# A nanobody against the helices and strand edge of RimM

This site on RimM, a 16S rRNA processing protein from a Bacillota bacterium, poses a problem of mixed chemistry. Its helices set glutamates and lysines among hydrophobic side chains, while a neighbouring strand exposes backbone hydrogen-bonding groups. A binder has to accommodate all of these at once.

Target sequence: MVNELTLLIPIAMKSVVTANLRQELTDEIQEGISQMDLEIQQIEFQGRRALSALEREDLKSAMAFRGRIEEEKKKRTDMKSELLAKIEEINALPEGTEIQRGTVQAQVVVAPGTDLAALSRSELLIKDGIILEIRSETK

Starting nanobody: EVQLQASGGGLVQAGGSLRLSCAASRSSAYLLRMGWYRQAPGKQRELVASIKLNLRTNYPDSVKGRFAISRDNAENTVYLQMNSLKPEDTAVYYCNTEDELRGDFWGQGTQVTVSS

Here is the predicted structure of the unmutated complex.
């Protein structure tokens, strides 16, 4: 008769907001913004060349193609606006704020009497890549 | 909340290829890192490939050169091209996304089975 089981449960990971973390997050977001700028430039260059050739031959098709070019550019400009807003959100977080960064799997042994809800509330607190605290409501 | 829908798994003979796709229910601006993980029975989940919004990729040595991750930022979709498949690649494959402020989100997984 089995009286215990080993389960894999998710453990929350949180990070403390520090100047280093802000810089890391904003640098990554800036790389994303640069990617959007590159894609917009590529759409503009390739789109104008194709549009110019098409305008000489079929004006109605050229107008529809222009609409598609502007739609593709708008997708990227909207993403860029969202990324800029994300930088502002990160810069507004007070230092010491805890933000959710994901989960890891932990092996736990459960048996009759185990408080399963308490296990699910366990978390790791991380500061600048170092585990600062392991929070657990179980022993 | 981000919903992730993975597809493209199946049964394939060793040496074959499969392409997985995963569509996210939220703008790529909130999905700075997307990736694929796999888990075989009795093993821990392991990273297979990841890709950032700027299209930089990362692969473990076990799949480098055989697998290629890509993403379409405008369509909020990530893909995994798997070539030269081996029986050791048999697992459930999960797409995920990581947001710096909201944590990670996981798809339901798709089975990949590679027969010898």
């Amino acid at each position: 008769m089995v009286n215990e089981l080993t389960l894999l449960i998710p453990i929350a990971m949180k990070s403390v907001v520090t100047a280093n973390l802000r810089q890391e997050l904003t640098d990554e977001i800036q790389e994303g913004i640069s990617q959007m700028d590159l894609e917009i430039q590529q759409i503009e260059f390739q789109g104008r060349r194709a549009l110019s050739a098409l305008e000489r031959e079929d004006l109605k098709s050229a107008m529809a193609f222009r609409g598609r070019i502007e739609e593709e550019k708008k997708k990227r400009t909207d993403m860029k606006s969202e990324l800029l807003a994300k930088i502002e959100e990160i810069n507004a977080l007070p230092e010491g704020t805890e933000i959710q960064r994901g989960t890891v799997q932990a092996q736990v042994v459960v048996a009759p009497g185990t408080d399963l809800a308490a296990l699910s509330r366990s978390e790791l607190l991380i500061k600048d890549g170092i585990i600062l605290e392991i929070r657990s409501e179980t022993k | 909340e981000v919903q992730l829908q993975a597809s493209g798994g199946g049964l394939v003979q060793a040496g074959g290829s499969l392409r997985l796709s995963c569509a996210a229910s939220r703008s790529s601006a909130y999905l700075l890192r997307m990736g694929w993980y796999r888990q075989a029975p009795g093993k821990q989940r392991e990273l297979v490939a990841s890709i950032k919004l700027n299209l930089r990729t990362n692969y473990p040595d076990s799949v480098k050169g055989r697998f290629a991750i890509s993403r379409d930022n405008a369509e909020n979709t990530v893909y995994l091209q798997m070539n030269s498949l081996k029986p050791e690649d048999t697992a459930v494959y999960y797409c995920n996304t990581e947001d710096e402020l909201r944590g990670d989100f996981w798809g339901q997984g798709t089975q990949v089975t590679v027969s010898s």

Nothing here is measured: the structures are modelled, and each change in binding reflects a computed assessment of the interface. Numbering is sequential along each chain rather than following an antibody scheme. Each mutant is built on the baseline, the best design so far, and compared with it. Changed residues belong to the binder, and their contact partners to the target.

## The loops against the helices

With methionine in place of Tyr30 and glutamine in place of Glu100, predicted affinity improves, and both join the baseline. Gln100 gives up a salt bridge to Lys86 but hydrogen-bonds to Glu28 and the Leu25 backbone, and packs against Ile29. A neutral amide plausibly suits the acidic Glu28 better. Met30, like the tyrosine, only grazes the target.

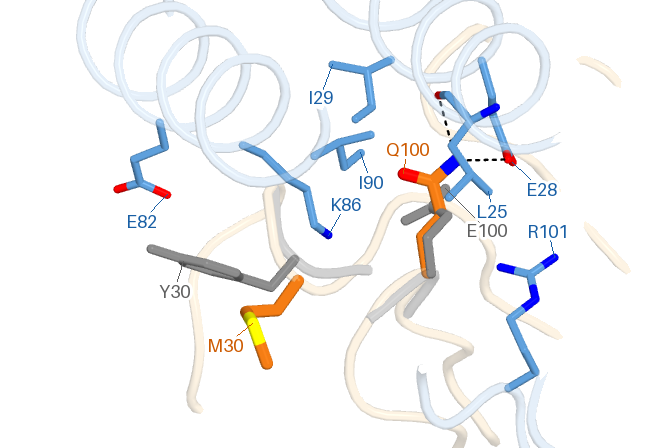
Gln100 and Met30 near target Leu25, Glu28, Ile29 and Lys86, with old side chains gray, new ones orange and target residues blue. Here and below, any dashes link polar atoms that lie close in one sampled model; the discussion ignores those that don't recur across predictions.

The modelled effect of asparagine in place of Asp99 and tyrosine in place of Asp104 is a reduction in binding. Asn99 cannot keep the salt bridge to Lys86, a likely cost, while Tyr104 merely preserves the packing against Gly102.

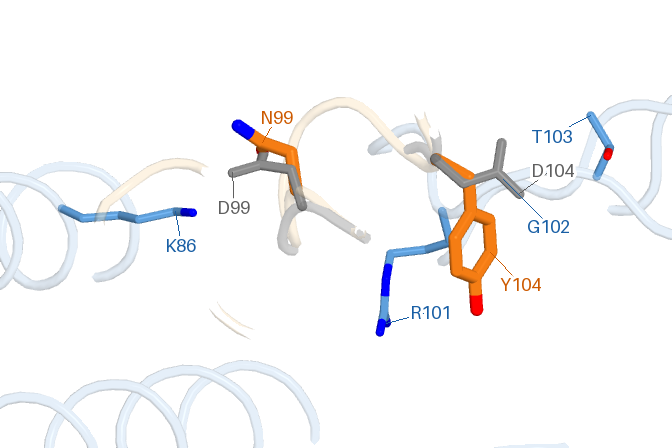
Tyr104 and Asn99 with target Lys86, Arg101, Gly102 and Thr103.

With phenylalanine in place of Leu32 and asparagine in place of Leu53, the nanobody is expected to bind worse. The leucines together cover Ile29, Gly32, Met36 and Leu83. Phe32 lies against Glu28 instead and Asn53 makes little contact, suggesting that hydrophobic coverage matters. Binder Arg33 also loses its salt bridge to Glu28.

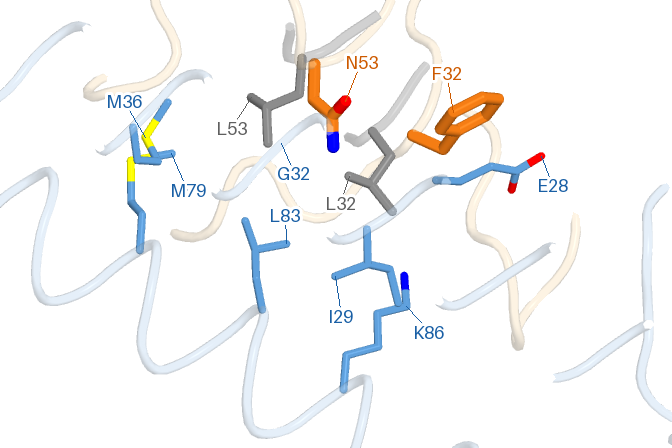
Asn53 and Phe32 with target Glu28, Ile29, Met36 and Leu83.

## CDR2 beside the target's Glu31

The mutant with histidine in place of Ala29 and glutamine in place of Asn54 looks neither better nor worse in the model. Gln54 keeps the hydrogen bond to Glu31. His29 loses the alanine's contacts with Glu82 and Lys86, apparently at little cost.

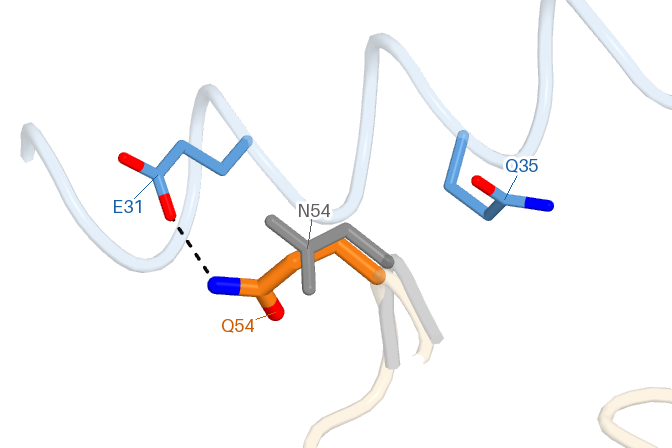
Gln54 with target Glu31 and Gln35.

For serine in place of Asn54 and asparagine in place of Glu98, computed affinity rises, and both are carried forward. Ser54 rests against Glu31 without the former hydrogen bond. Asn98 bonds to the Arg101 backbone, where the glutamate had no stable contact, and binder Arg102 gains a backbone bond to target Gln100. Better pairing with the strand may explain the gain.

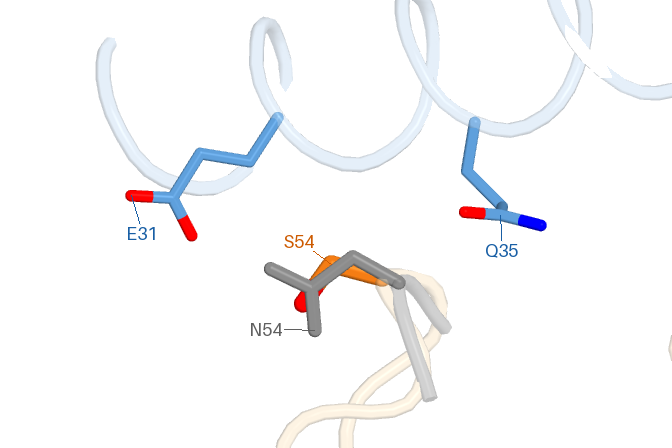
Ser54 with target Glu31 and Gln35.

## The CDR3 tip and its neighbouring loops

The predicted effect of valine in place of Leu101 and serine in place of Arg102 is neutral. Val101 retains Ile90 and Ile99 and makes a backbone bond to target Gln100, which Ser102 scarcely reaches. The arginine's salt bridge to Glu89 disappears, but so does its proximity to the positive Lys86, so these may offset each other.

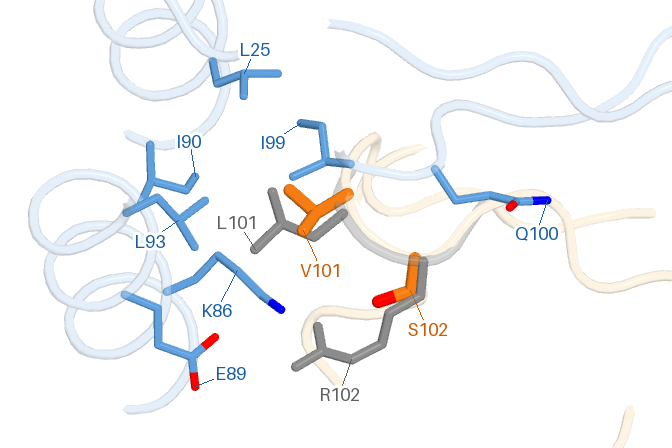
Val101 and Ser102 with target Lys86, Glu89, Ile90, Ile99 and Gln100.

With isoleucine in place of Leu32 and proline in place of Ser54, the binder is predicted to bind worse. Ile32 keeps Leu83 but loses Ile29 and Lys86, so shape may matter as much as hydrophobicity. Pro54 shifts from Glu31 to Gln35, which binder Leu55 no longer contacts.

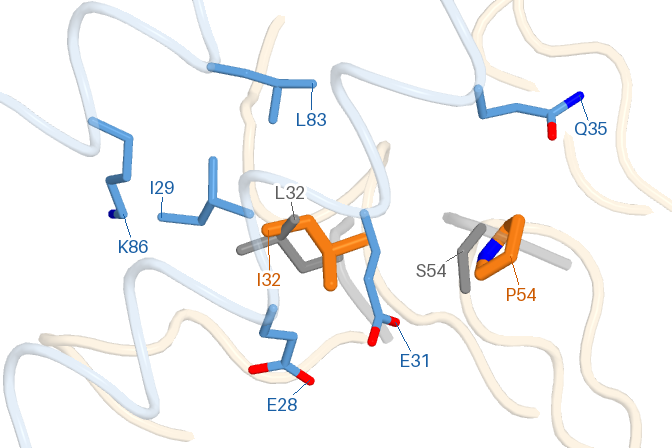
Ile32 and Pro54 with target Ile29, Glu31, Gln35 and Leu83.

Methionine in place of Leu101 with lysine in place of Arg102 looks about equal to the baseline in the model. Met101 extends the packing to Leu93, while Lys102 keeps the backbone bond to target Gln100 but loses the Glu89 salt bridge. The tip seems tolerant of different side chains.

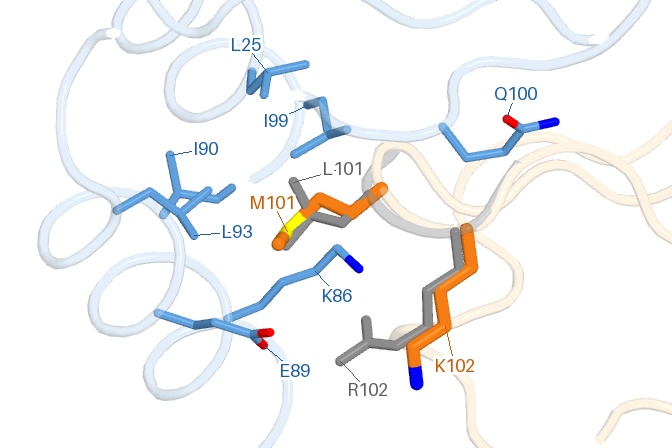
Met101 and Lys102 with target Glu89, Ile90, Leu93, Ile99 and Gln100.

For aspartate in place of Ser27 and tyrosine in place of Asp104, predicted affinity declines. Asp27 loses a marginal contact with the acidic Glu82. Tyr104 trades a bond to the Thr103 backbone for one to the Arg101 backbone, and packs on Arg101 and Gly102. Binder Asn98 loses its own bond there, so the ring may disturb the strand pairing.

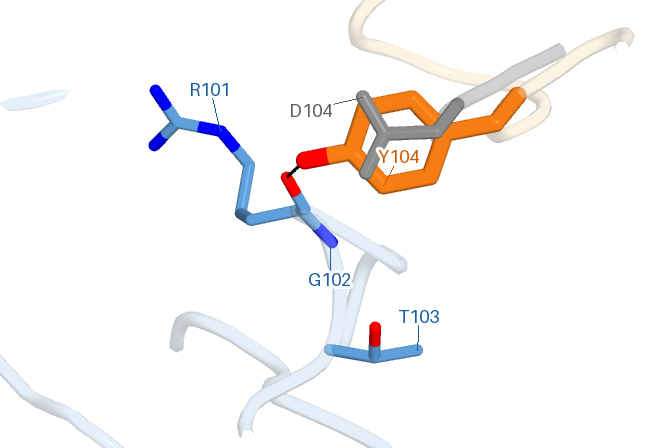
Tyr104 with target Arg101, Gly102 and Thr103.

The computed effect of proline in place of Leu31 and threonine in place of Leu101 is an improvement, and both enter the baseline. Thr101 gives up Glu89 and Ile90, keeps Ile99 and hydrogen-bonds to Lys86. Position 31 makes no lasting contact before or after, yet binder Arg26 now forms a salt bridge with Glu82, and binder Met30 packs against Glu82 and Leu83. Proline may reshape CDR1, though its contribution is not isolated.

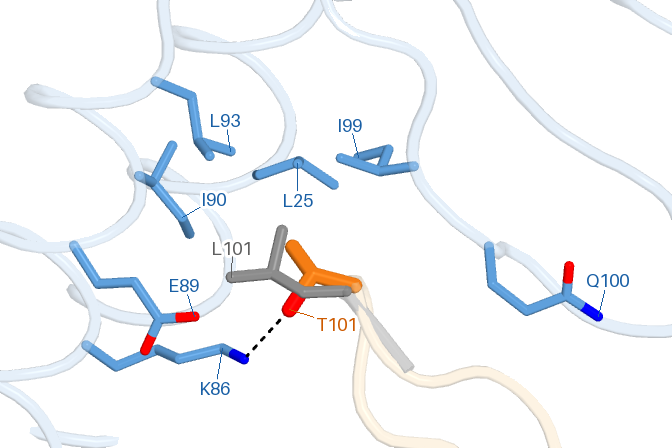
Thr101 with target Lys86, Glu89, Ile90 and Ile99.

## Charge pairs and the helical face

With arginine in place of both Ser54 and Asp99, the nanobody is expected to bind far worse. Arg54 touches Glu31 without forming a salt bridge. Arg99 loses the bridge to Lys86 and puts a positive charge near it, a plausible penalty. Binder Arg26 also loses its bridge to Glu82.

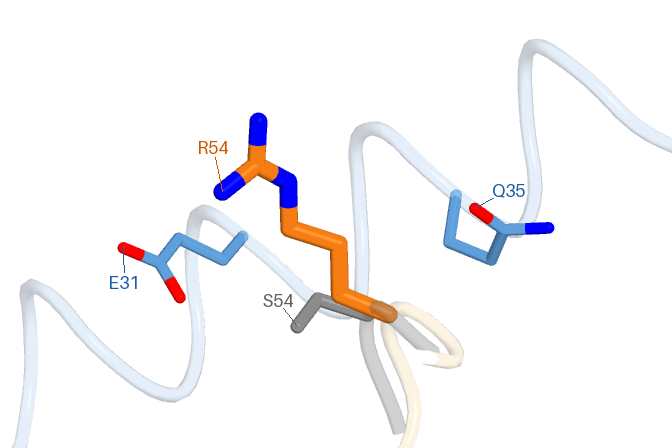
Arg54 with target Glu31 and Gln35.

Asparagine in place of Arg26 with isoleucine in place of Leu55 looks like a much weaker binder in the model. Ile55 still packs against Gln35, but Asn26 loses the Glu82 salt bridge. Binder Met30, Leu53 and Ser54 also shed contacts, suggesting that the arginine helps seat the loops.

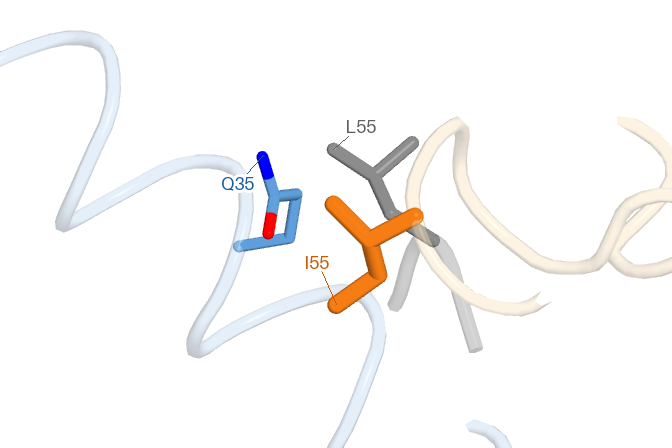
Ile55 with target Gln35.

For arginine in place of Leu53 and aspartate in place of Gln100, modelled affinity falls. Arg53 leaves Leu83 and, although it bonds to the Glu28 backbone, brings its charge close to Lys86. Asp100 forms a salt bridge with Lys86 but loses Leu25. As with the original glutamate, that bridge may be worth less than glutamine's contacts.

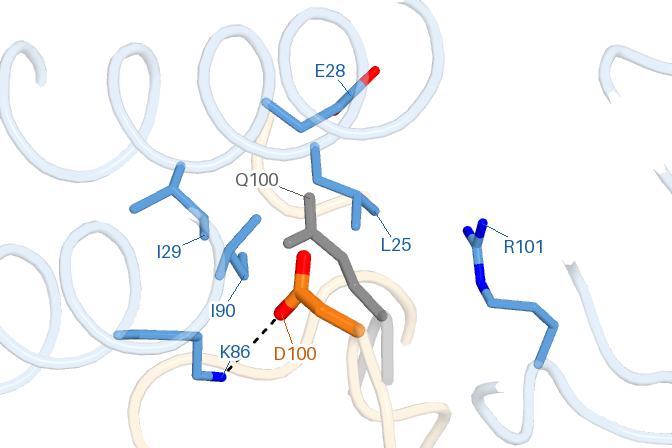
Asp100 with target Leu25, Glu28, Ile29 and Lys86.

The predicted effect of glycine in place of Leu32 and tyrosine in place of Asp104 is a large reduction in binding. Glycine has no side chain to cover Ile29. Tyr104 loses the Thr103 backbone bond and only brushes the strand, while binder Asn98 again loses its bond to Arg101. Both changes may contribute.

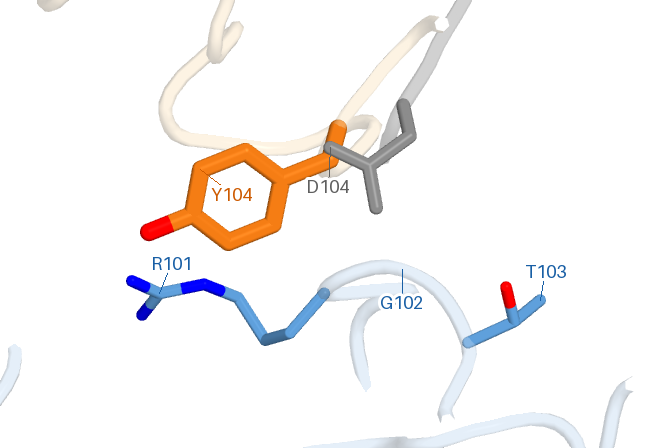
Tyr104 with target Arg101, Gly102 and Thr103.

With arginine in place of Lys52 and leucine in place of Thr101, the binder is expected to bind about equally well. Arg52 packs against Glu28 as the lysine does. Leu101 exchanges the Lys86 hydrogen bond for packing on Lys86, Glu89 and Ile90. This hints that the earlier gain owes more to proline than to threonine.

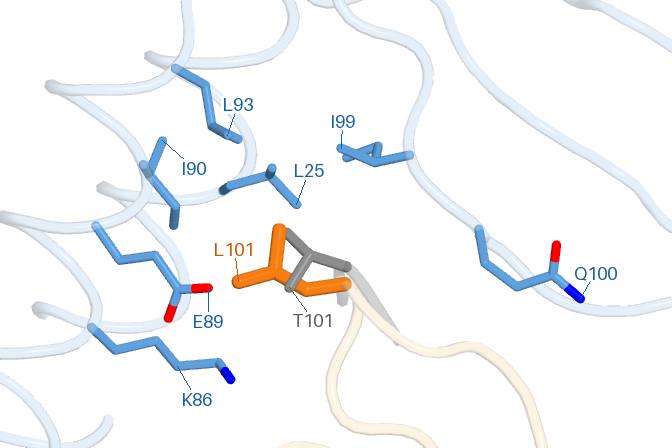
Leu101 with target Lys86, Glu89, Ile90 and Ile99.

## The whole interface

The best design carries Met30, Pro31, Ser54, Asn98, Gln100 and Thr101. It is predicted to bind far better than the starting nanobody, with a confidently modelled interface.

Best design: EVQLQASGGGLVQAGGSLRLSCAASRSSAMPLRMGWYRQAPGKQRELVASIKLSLRTNYPDSVKGRFAISRDNAENTVYLQMNSLKPEDTAVYYCNTNDQTRGDFWGQGTQVTVSS

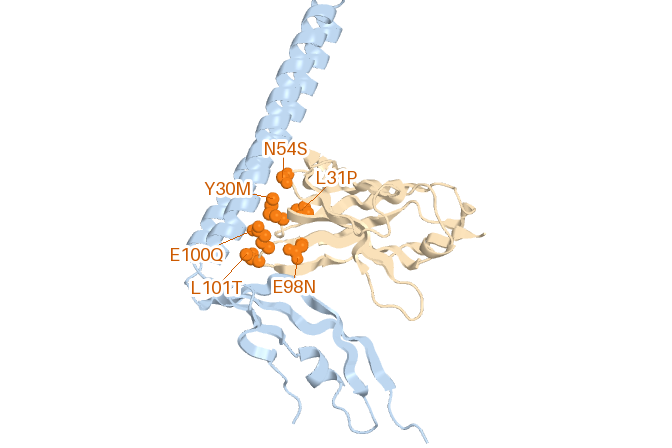
The complete complex, with the target pale blue, the binder pale orange and side chains that differ from the start as orange spheres.

Because the changes come in pairs, preferences at single positions are inferences. The predictions favor hydrophobic side chains on target Ile29 and Leu83, supplied by binder Leu32, Leu53 and Met30, with proline at 31. Around these they favor complementary charges, notably binder Arg26 against Glu82 and Asp99 against Lys86. The binder's Arg33, Arg56 and Glu75 also pair with Glu28, Glu31 and Lys75, but remain untested.

In CDR3, the predictions favor neutral amides at 98 and 100, Asp104, and backbone hydrogen bonds along target residues 100 to 103. Binder positions 101 and 102 are more permissive, and serine suffices at 54. The changes to avoid are those found in mutants predicted to bind worse: replacing Leu32 or Leu53, removing the charge of Arg26 or Asp99, adding positive charge near target Lys86, and placing tyrosine at 104.